Designing a minibinder against a cupin domain

The starting design is a 68-residue helical minibinder, modelled against a cupin type-2 domain-containing protein from Alphaproteobacteria. All structures and binding outcomes here come from computation rather than measurement.

Target: MTKHSTGYVHHKAKNAIWEQGFREYFEYRDLELGNATNGGHYAQVIRAKKAFTGGTGHHAHNVPFHWTYILKGWIEFDFKGVGVTKLEAGDCQYMPEGCHHELMACSDDLEMIEMYSPGEIGDIKIPDWRK

Starting design: GLTAEQFLAGLEQMKDPKAKEAFVRATMAQLTPEQREEFVSRAKEAPGLPDQVYRLVLRADREAEQAQ

Backbone model:
Amino acid sequence: MTKHSTGYVHHKAKNAIWEQGFREYFEYRDLELGNATNGGHYAQVIRAKKAFTGGTGHHAHNVPFHWTYILKGWIEFDFKGVGVTKLEAGDCQYMPEGCHHELMACSDDLEMIEMYSPGEIGDIKIPDWRK
Amino acid sequence: GLTAEQFLAGLEQMKDPKAKEAFVRATMAQLTPEQREEFVSRAKEAPGLPDQVYRLVLRADREAEQAQ
Repeated sequence: MTKHSTGYVHHKAKNAIWEQGFREYFEYRDLELGNATNGGHYAQVIRAKKAFTGGTGHHAHNVPFHWTYILKGWIEFDFKGVGVTKLEAGDCQYMPEGCHHELMACSDDLEMIEMYSPGEIGDIKIPDWRK
Repeated sequence: GLTAEQFLAGLEQMKDPKAKEAFVRATMAQLTPEQREEFVSRAKEAPGLPDQVYRLVLRADREAEQAQ
């Protein structure tokens, strides 16, 4: 990663580093937006290592902006008050703050961009589901 | 030296992402491989630690391993 004195950042795809998170079926590629914006925004690419079914439990985000764009494959969410939604390549979605959802399933070739603001490195709090 | 508990407590208190990233990298670079393994394990189990912060710890571990 190179950050110029102007604050400009060019994250090159050839330098991508894929990292395992808590979920075994996903890998994450940090797009350096969090560092570049001092926690103002965060962006990453998420790709599947394998297909997933069976649900992950309901949760919610406490950020006012959460947006995803599907690059490849598909992913299904269950949204409280909306129902099960399947997003396919080319689709995008916006999740408002406090939007309770559950990841239900994804294809083995899923790849998507996820963005949110403020950046989670900036101490984002997630509401307790039952409180 | 800094304990895993002190490291995680420090992360919880930090608001500035650049400071957090610098702190994680500096901490992991000073640890032995055995200590880094402990810190990674404790981060994975930490209640409320964001996944993206856990991944920062993993990245710093990998960077430290490559430098040694």

The binder's fourth helix makes most of the contact. Its Asp51, Tyr54 and Arg55 lie along the target loop from Glu19 to Phe22, Gln52 reaches target Tyr42 and Tyr116, and Arg59 and Arg62 pair with target Glu19. Binder Lys44, in the third helix, leans on target Phe22, while Pro17, in the second, rests against target Asn38 and Gly39. Each design below is compared with the parent sequence, meaning the best one so far.

1. With glutamine in place of Asp16, tyrosine in place of Pro17 and threonine in place of Val53, the design should bind far more tightly than the parent sequence. Tyr17 keeps proline's contacts, extends to target Gly34, Asn35 and Tyr42, and hydrogen-bonds through its backbone to target Asn38. Gln16 and the backbone of binder Lys18 also bond to that asparagine, while Thr53 only grazes target Glu120. The second helix looks better anchored, though the changes share the credit. All three carry forward.

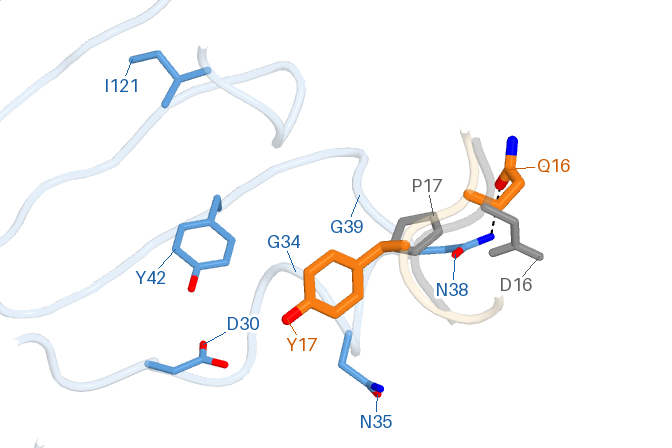
Tyrosine for Pro17 and glutamine for Asp16 near target Asn35, Asn38 and Tyr42, with old side chains gray, new ones orange and target residues blue. Only one of the repeated predictions is pictured each time, with dashes for its possible hydrogen bonds; the discussion ignores those that don't recur across predictions.

2. Given threonine in place of Gln16 and methionine in place of Lys18, predicted binding goes down. Both positions lose their hydrogen bonds to target Asn38, and binder Tyr17 loses part of its packing. Threonine may be too short to reach from this loop. The parent sequence stays.

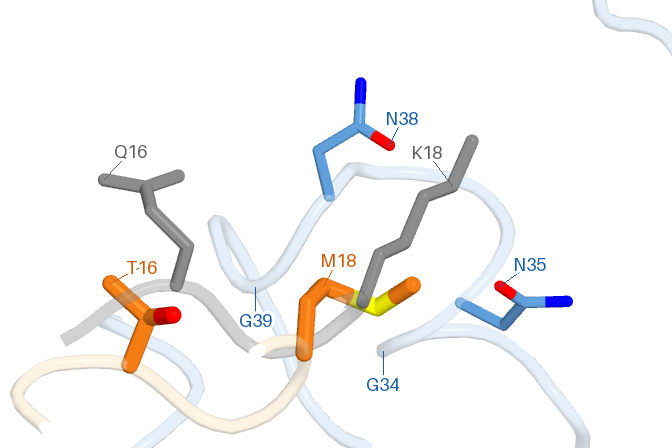
Methionine for Lys18 and threonine for Gln16, with target Asn35 and Asn38.

3. Expected binding with histidine in place of Lys20 and isoleucine in place of Leu58: sharply reduced. No reliable binding arrangement emerges. Lys20 forms a salt bridge with target Glu120, which a shorter, mostly neutral histidine would struggle to keep. Leu58 only brushes target Gln20, so the lost charge is the likelier cause, though neither change is tested alone.

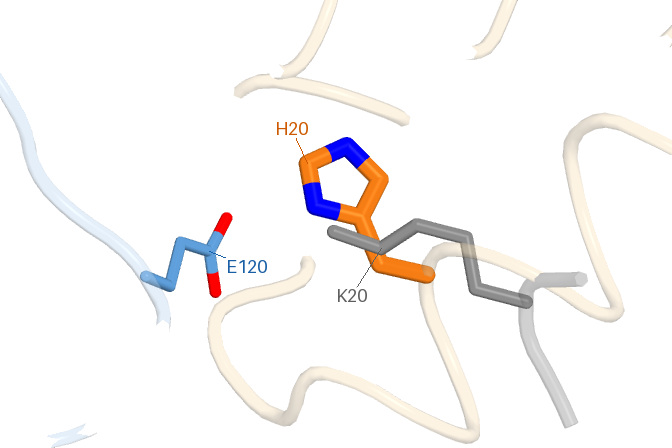
Histidine for Lys20, with target Glu120.

4. A design with proline in place of Glu21 and leucine in place of Lys44 should bind much less tightly. Leu44 meets target Phe22 more fully than lysine does, but Pro21 gives up the hydrogen bond to target Asn35, and binder Gln16 and Lys18 lose theirs to target Asn38. Proline may distort the second helix and loosen that whole patch.

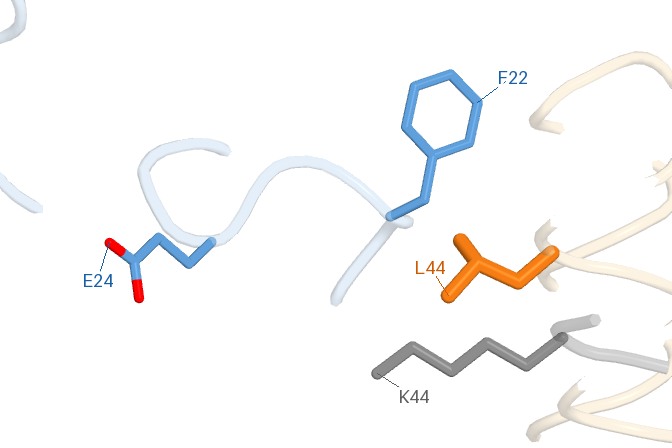
Leucine for Lys44, with target Phe22 and Glu24.

5. With asparagine in place of Gln52, glycine in place of Tyr54 and phenylalanine in place of Leu58, modelled binding falls. The binder shifts position. Asn52 bonds to target Gln44 instead of Tyr116 and Gly119, and Gly54 has no ring to cover target Gly21 and Phe22. Phe58 settles against target Gln20 and Phe22, apparently without making up the difference.

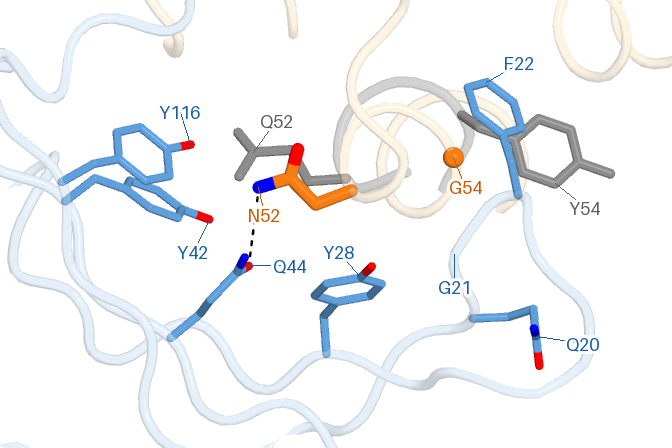
Asparagine for Gln52 and glycine for Tyr54 near target Phe22, Gln44 and Tyr116, with the old binder laid onto the new pose.

6. Predicted binding after arginine in place of Glu21, serine in place of Asp51 and glycine in place of Arg55: much weaker. The complex can no longer be modelled with confidence. In the parent sequence, these residues hydrogen-bond to target Asn35, the Phe22 backbone and Gln44, respectively. Glycine also removes arginine's packing against target Tyr28 and tends to destabilize helices, so several causes are plausible.

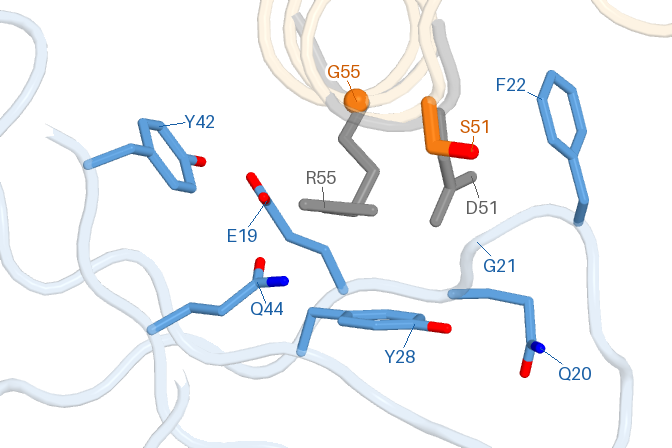
Serine for Asp51 and glycine for Arg55 near target Phe22, Tyr28 and Gln44, laid onto the parent's pose.

7. Putting valine in place of Leu49 and serine in place of Pro50 should tighten binding. Position 49, in the loop before the fourth helix, skims target Phe22 either way. Where Pro50 merely rests against target Glu120, Ser50 hydrogen-bonds to it. A donor suits a carboxylate, making serine the more likely contributor. Both changes join the parent sequence.

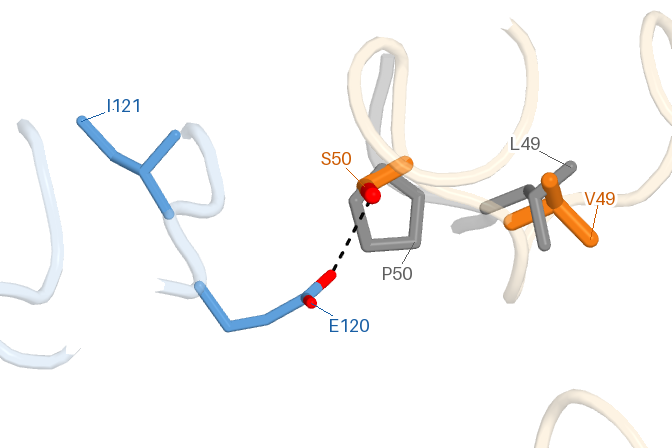
Serine for Pro50 and valine for Leu49, with target Glu120 and Ile121.

8. With tyrosine in place of Gln16, glycine in place of Ser50 and tyrosine in place of Arg55, expected binding drops steeply. The binder finds no convincing placement. The changes remove the side chains that bond to target Asn38, Glu120 and Gln44, and a rigid ring may fit poorly where the flexible Arg55 lies.

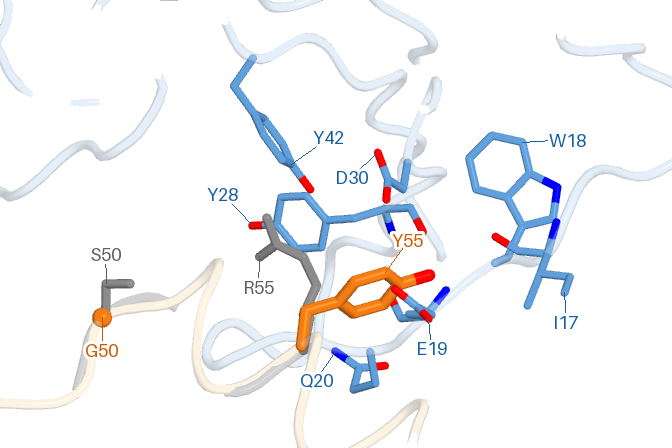
Tyrosine for Arg55 and glycine for Ser50 near target Glu19, Gln20 and Tyr28, laid onto the parent's pose.

9. Computed binding with aspartate in place of Lys44: greatly reduced. This change alone leaves the docking uncertain. Lysine's long carbon chain lies against target Phe22, and aspartate offers little comparable surface. Reversing the charge may also matter against a site with several acidic residues, but this light contact does not fully explain so large a loss.

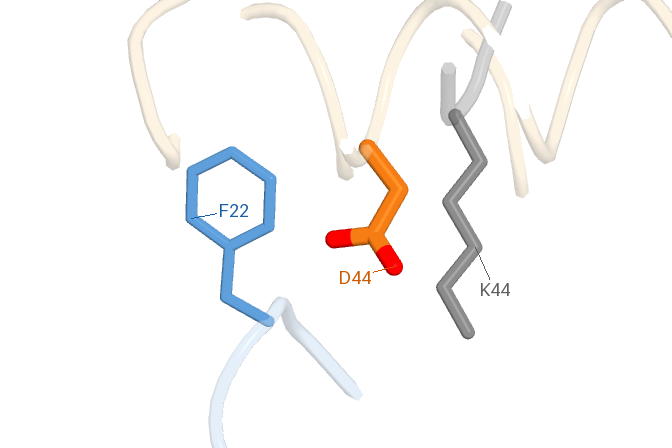
Aspartate for Lys44, with target Phe22.

10. The design with phenylalanine in place of Lys20, isoleucine in place of Glu21 and proline in place of Asp51 should bind far more weakly. It yields no trustworthy complex. The hydrophobic side chains cannot reproduce Lys20's salt bridge to target Glu120, Glu21's bond to target Asn35 or Asp51's bond to the target Phe22 backbone. Any of those losses could contribute.

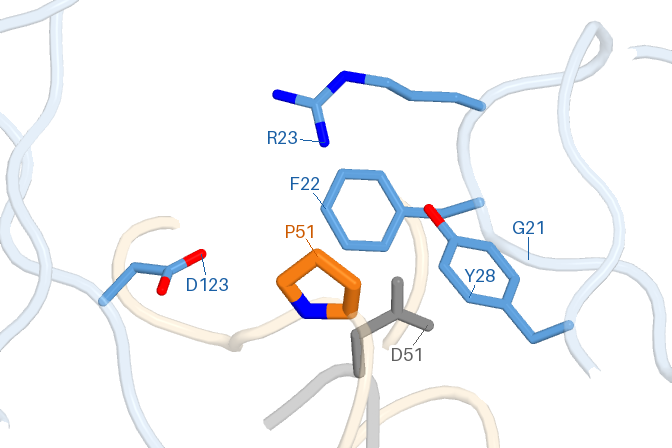
Proline for Asp51, with target Gly21, Phe22 and Tyr28.

11. With aspartate in place of Gln16, proline in place of Tyr17 and asparagine in place of Asp51, predicted binding goes down a long way. Positions 16 and 17 are back to their starting residues, and the hydrogen bonds to target Asn38 disappear. Asn51 trades the target Phe22 backbone for a bond to target Tyr28. Binder Arg55 gains a salt bridge to target Glu19, which apparently cannot compensate.

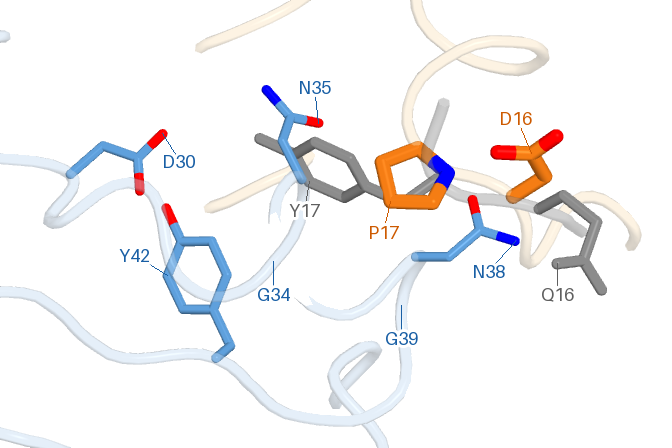
Proline for Tyr17 and aspartate for Gln16, with target Asn35, Asn38 and Tyr42.

12. Modelled binding after tyrosine in place of Lys18 and methionine in place of Gln52: far poorer. There is no dependable docked structure. Methionine is about glutamine's size but lacks the amide that bonds to target Tyr116 and the Gly119 backbone. Tyr18 removes a positive charge near target Lys3, yet may fit badly against target Asn35 and Asn38.

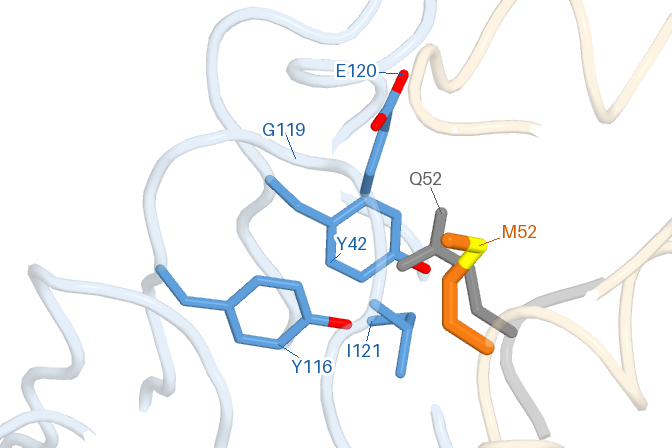
Methionine for Gln52, with target Tyr42, Tyr116 and Gly119.

13. With isoleucine in place of Gln16 and leucine in place of Tyr17, the design should bind much less well. Its position on the target becomes uncertain. Isoleucine cannot make glutamine's bond to target Asn38, and leucine lacks the broad ring that spreads over target Gly34, Gly39 and Tyr42. Hydrophobicity alone seems insufficient here.

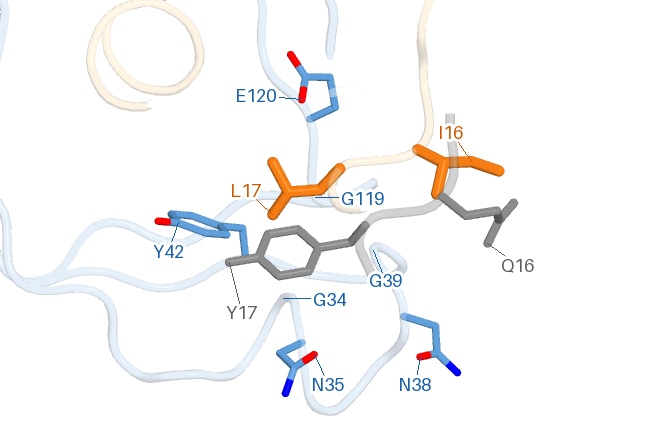
Leucine for Tyr17 and isoleucine for Gln16, with target Gly34, Asn38 and Tyr42.

14. With proline in place of Tyr17 and nothing else changed, expected binding falls sharply. Contact shrinks to target Asn38 and Gly39, and binder Lys18 comes away from target Asn35 and Asn38. Proline has neither an aromatic face nor a backbone NH to donate. This isolates Tyr17 as important and suggests it supplies much of the gain in design 1.

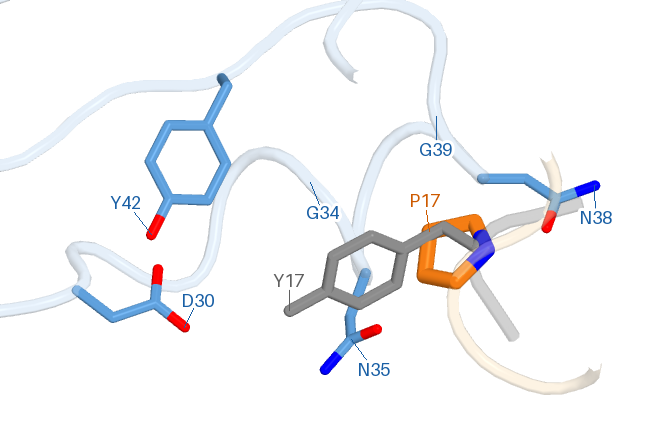
Proline for Tyr17, with target Gly34, Asn35, Asn38, Gly39 and Tyr42.

15. Predicted binding with alanine in place of Gln52: greatly weakened. Ala52 still touches target Tyr42, but the hydrogen bonds to target Tyr116 and the Gly119 backbone are gone. As this is the only change, the position evidently matters, probably because glutamine carries a polar tip far enough to reach those partners.

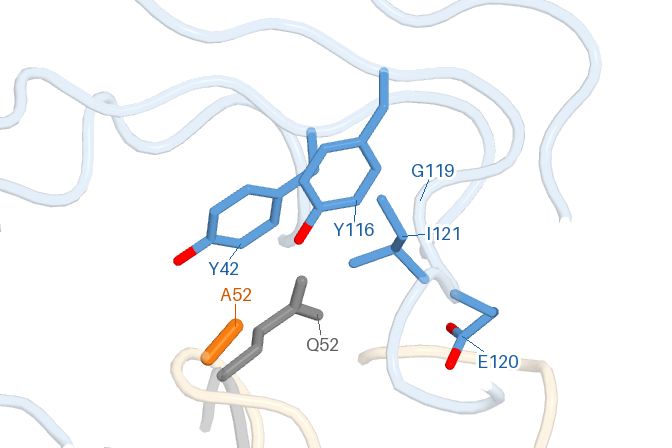
Alanine for Gln52, with target Tyr42, Tyr116 and Gly119.

16. Lysine in place of Leu58 should give tighter binding than the parent sequence. Leucine makes only glancing contact with target Gln20, whereas lysine hydrogen-bonds to its backbone. A long side chain ending in a donor seems to suit this edge of the interface, and the positive charge may help near target Glu19. Lys58 carries forward.

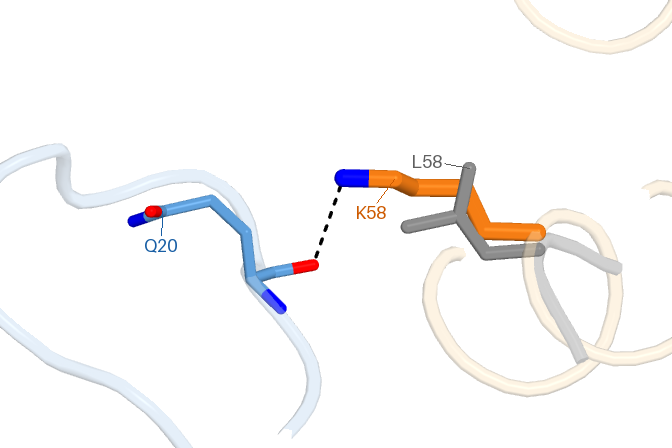
Lysine for Leu58, with target Gln20.

17. With tyrosine in place of both Lys44 and Gln52, computed binding drops heavily. Tyr44 keeps the contact with target Phe22, but Tyr52 retains only target Tyr42, losing glutamine's bonds to Tyr116, Gly119 and Glu120. Binder Arg59 also loses a salt bridge to target Asp30. As with alanine, the missing amide at position 52 is a likely cause.

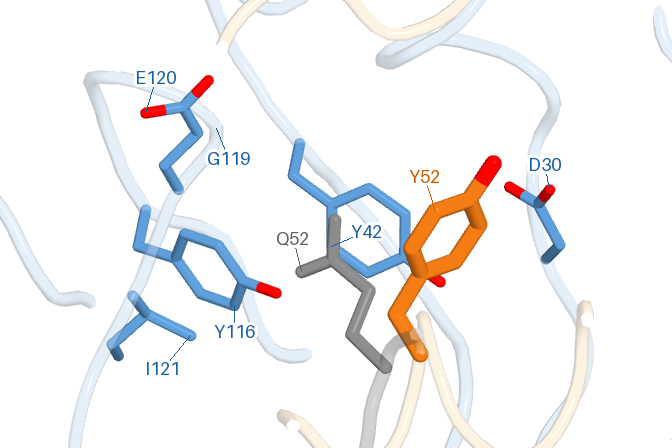
Tyrosine for Gln52, with target Tyr42, Tyr116, Gly119 and Glu120.

18. Expected binding after arginine in place of Tyr17, tryptophan in place of Tyr54 and isoleucine in place of Arg62: much reduced. Arg17 makes only faint contacts, and binder Lys18 again lets go of target Asn35 and Asn38. Ile62 forfeits the salt bridge to target Glu19. Trp54 covers target Gly21 and Phe22 as tyrosine does, so suspicion falls on the other two changes.

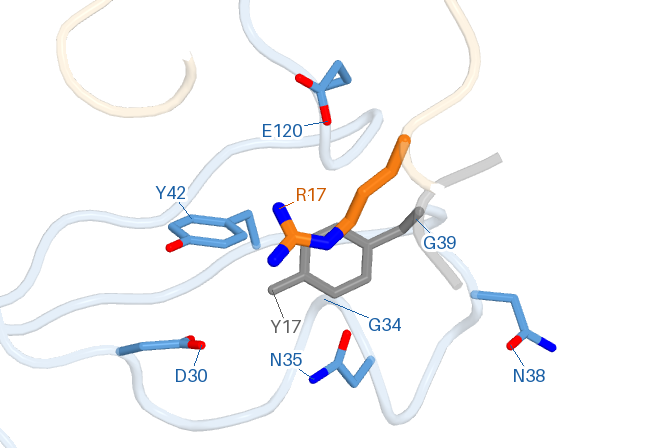
Arginine for Tyr17, with target Asn35, Tyr42 and Glu120.

The best overall is design 16, which adds Gln16, Tyr17, Val49, Ser50, Thr53 and Lys58 to the start. Its interface is modelled with confidence, and it is predicted to bind far better than the starting design.

Final sequence: GLTAEQFLAGLEQMKQYKAKEAFVRATMAQLTPEQREEFVSRAKEAPGVSDQTYRLVKRADREAEQAQ

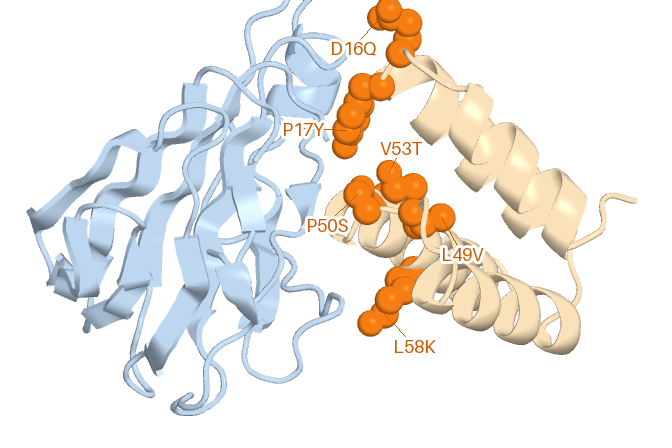
The final complex, with the target pale blue, the binder pale orange and side chains that differ from the start as orange spheres.

The predictions favor a binder that holds the target's Asn35 and Asn38 patch with its second helix and the neighboring loops and strands with its fourth. Single changes give the clearest guidance: tyrosine at binder position 17 for broad packing, glutamine at 52 for hydrogen bonds around target Tyr116, lysine at 58 for the target Gln20 backbone, and lysine over aspartate at 44, beside target Phe22.

Combined changes and modelled contacts give softer support for the rest. Binder Gln16, Lys18 and Glu21 engage the target's asparagines, while Lys20, Ser50 and Thr53 surround target Glu120. Asp51, an aromatic ring at 54 and Arg55 line the target's Gln20 to Phe22 loop, and Arg59 and Arg62 complement its acidic patch at Glu19 and Asp30. The predictions argue against proline in the contacting part of the second helix, glycine on the fourth helix's binding face, and trading hydrogen-bonding or salt-bridging side chains for hydrophobic ones.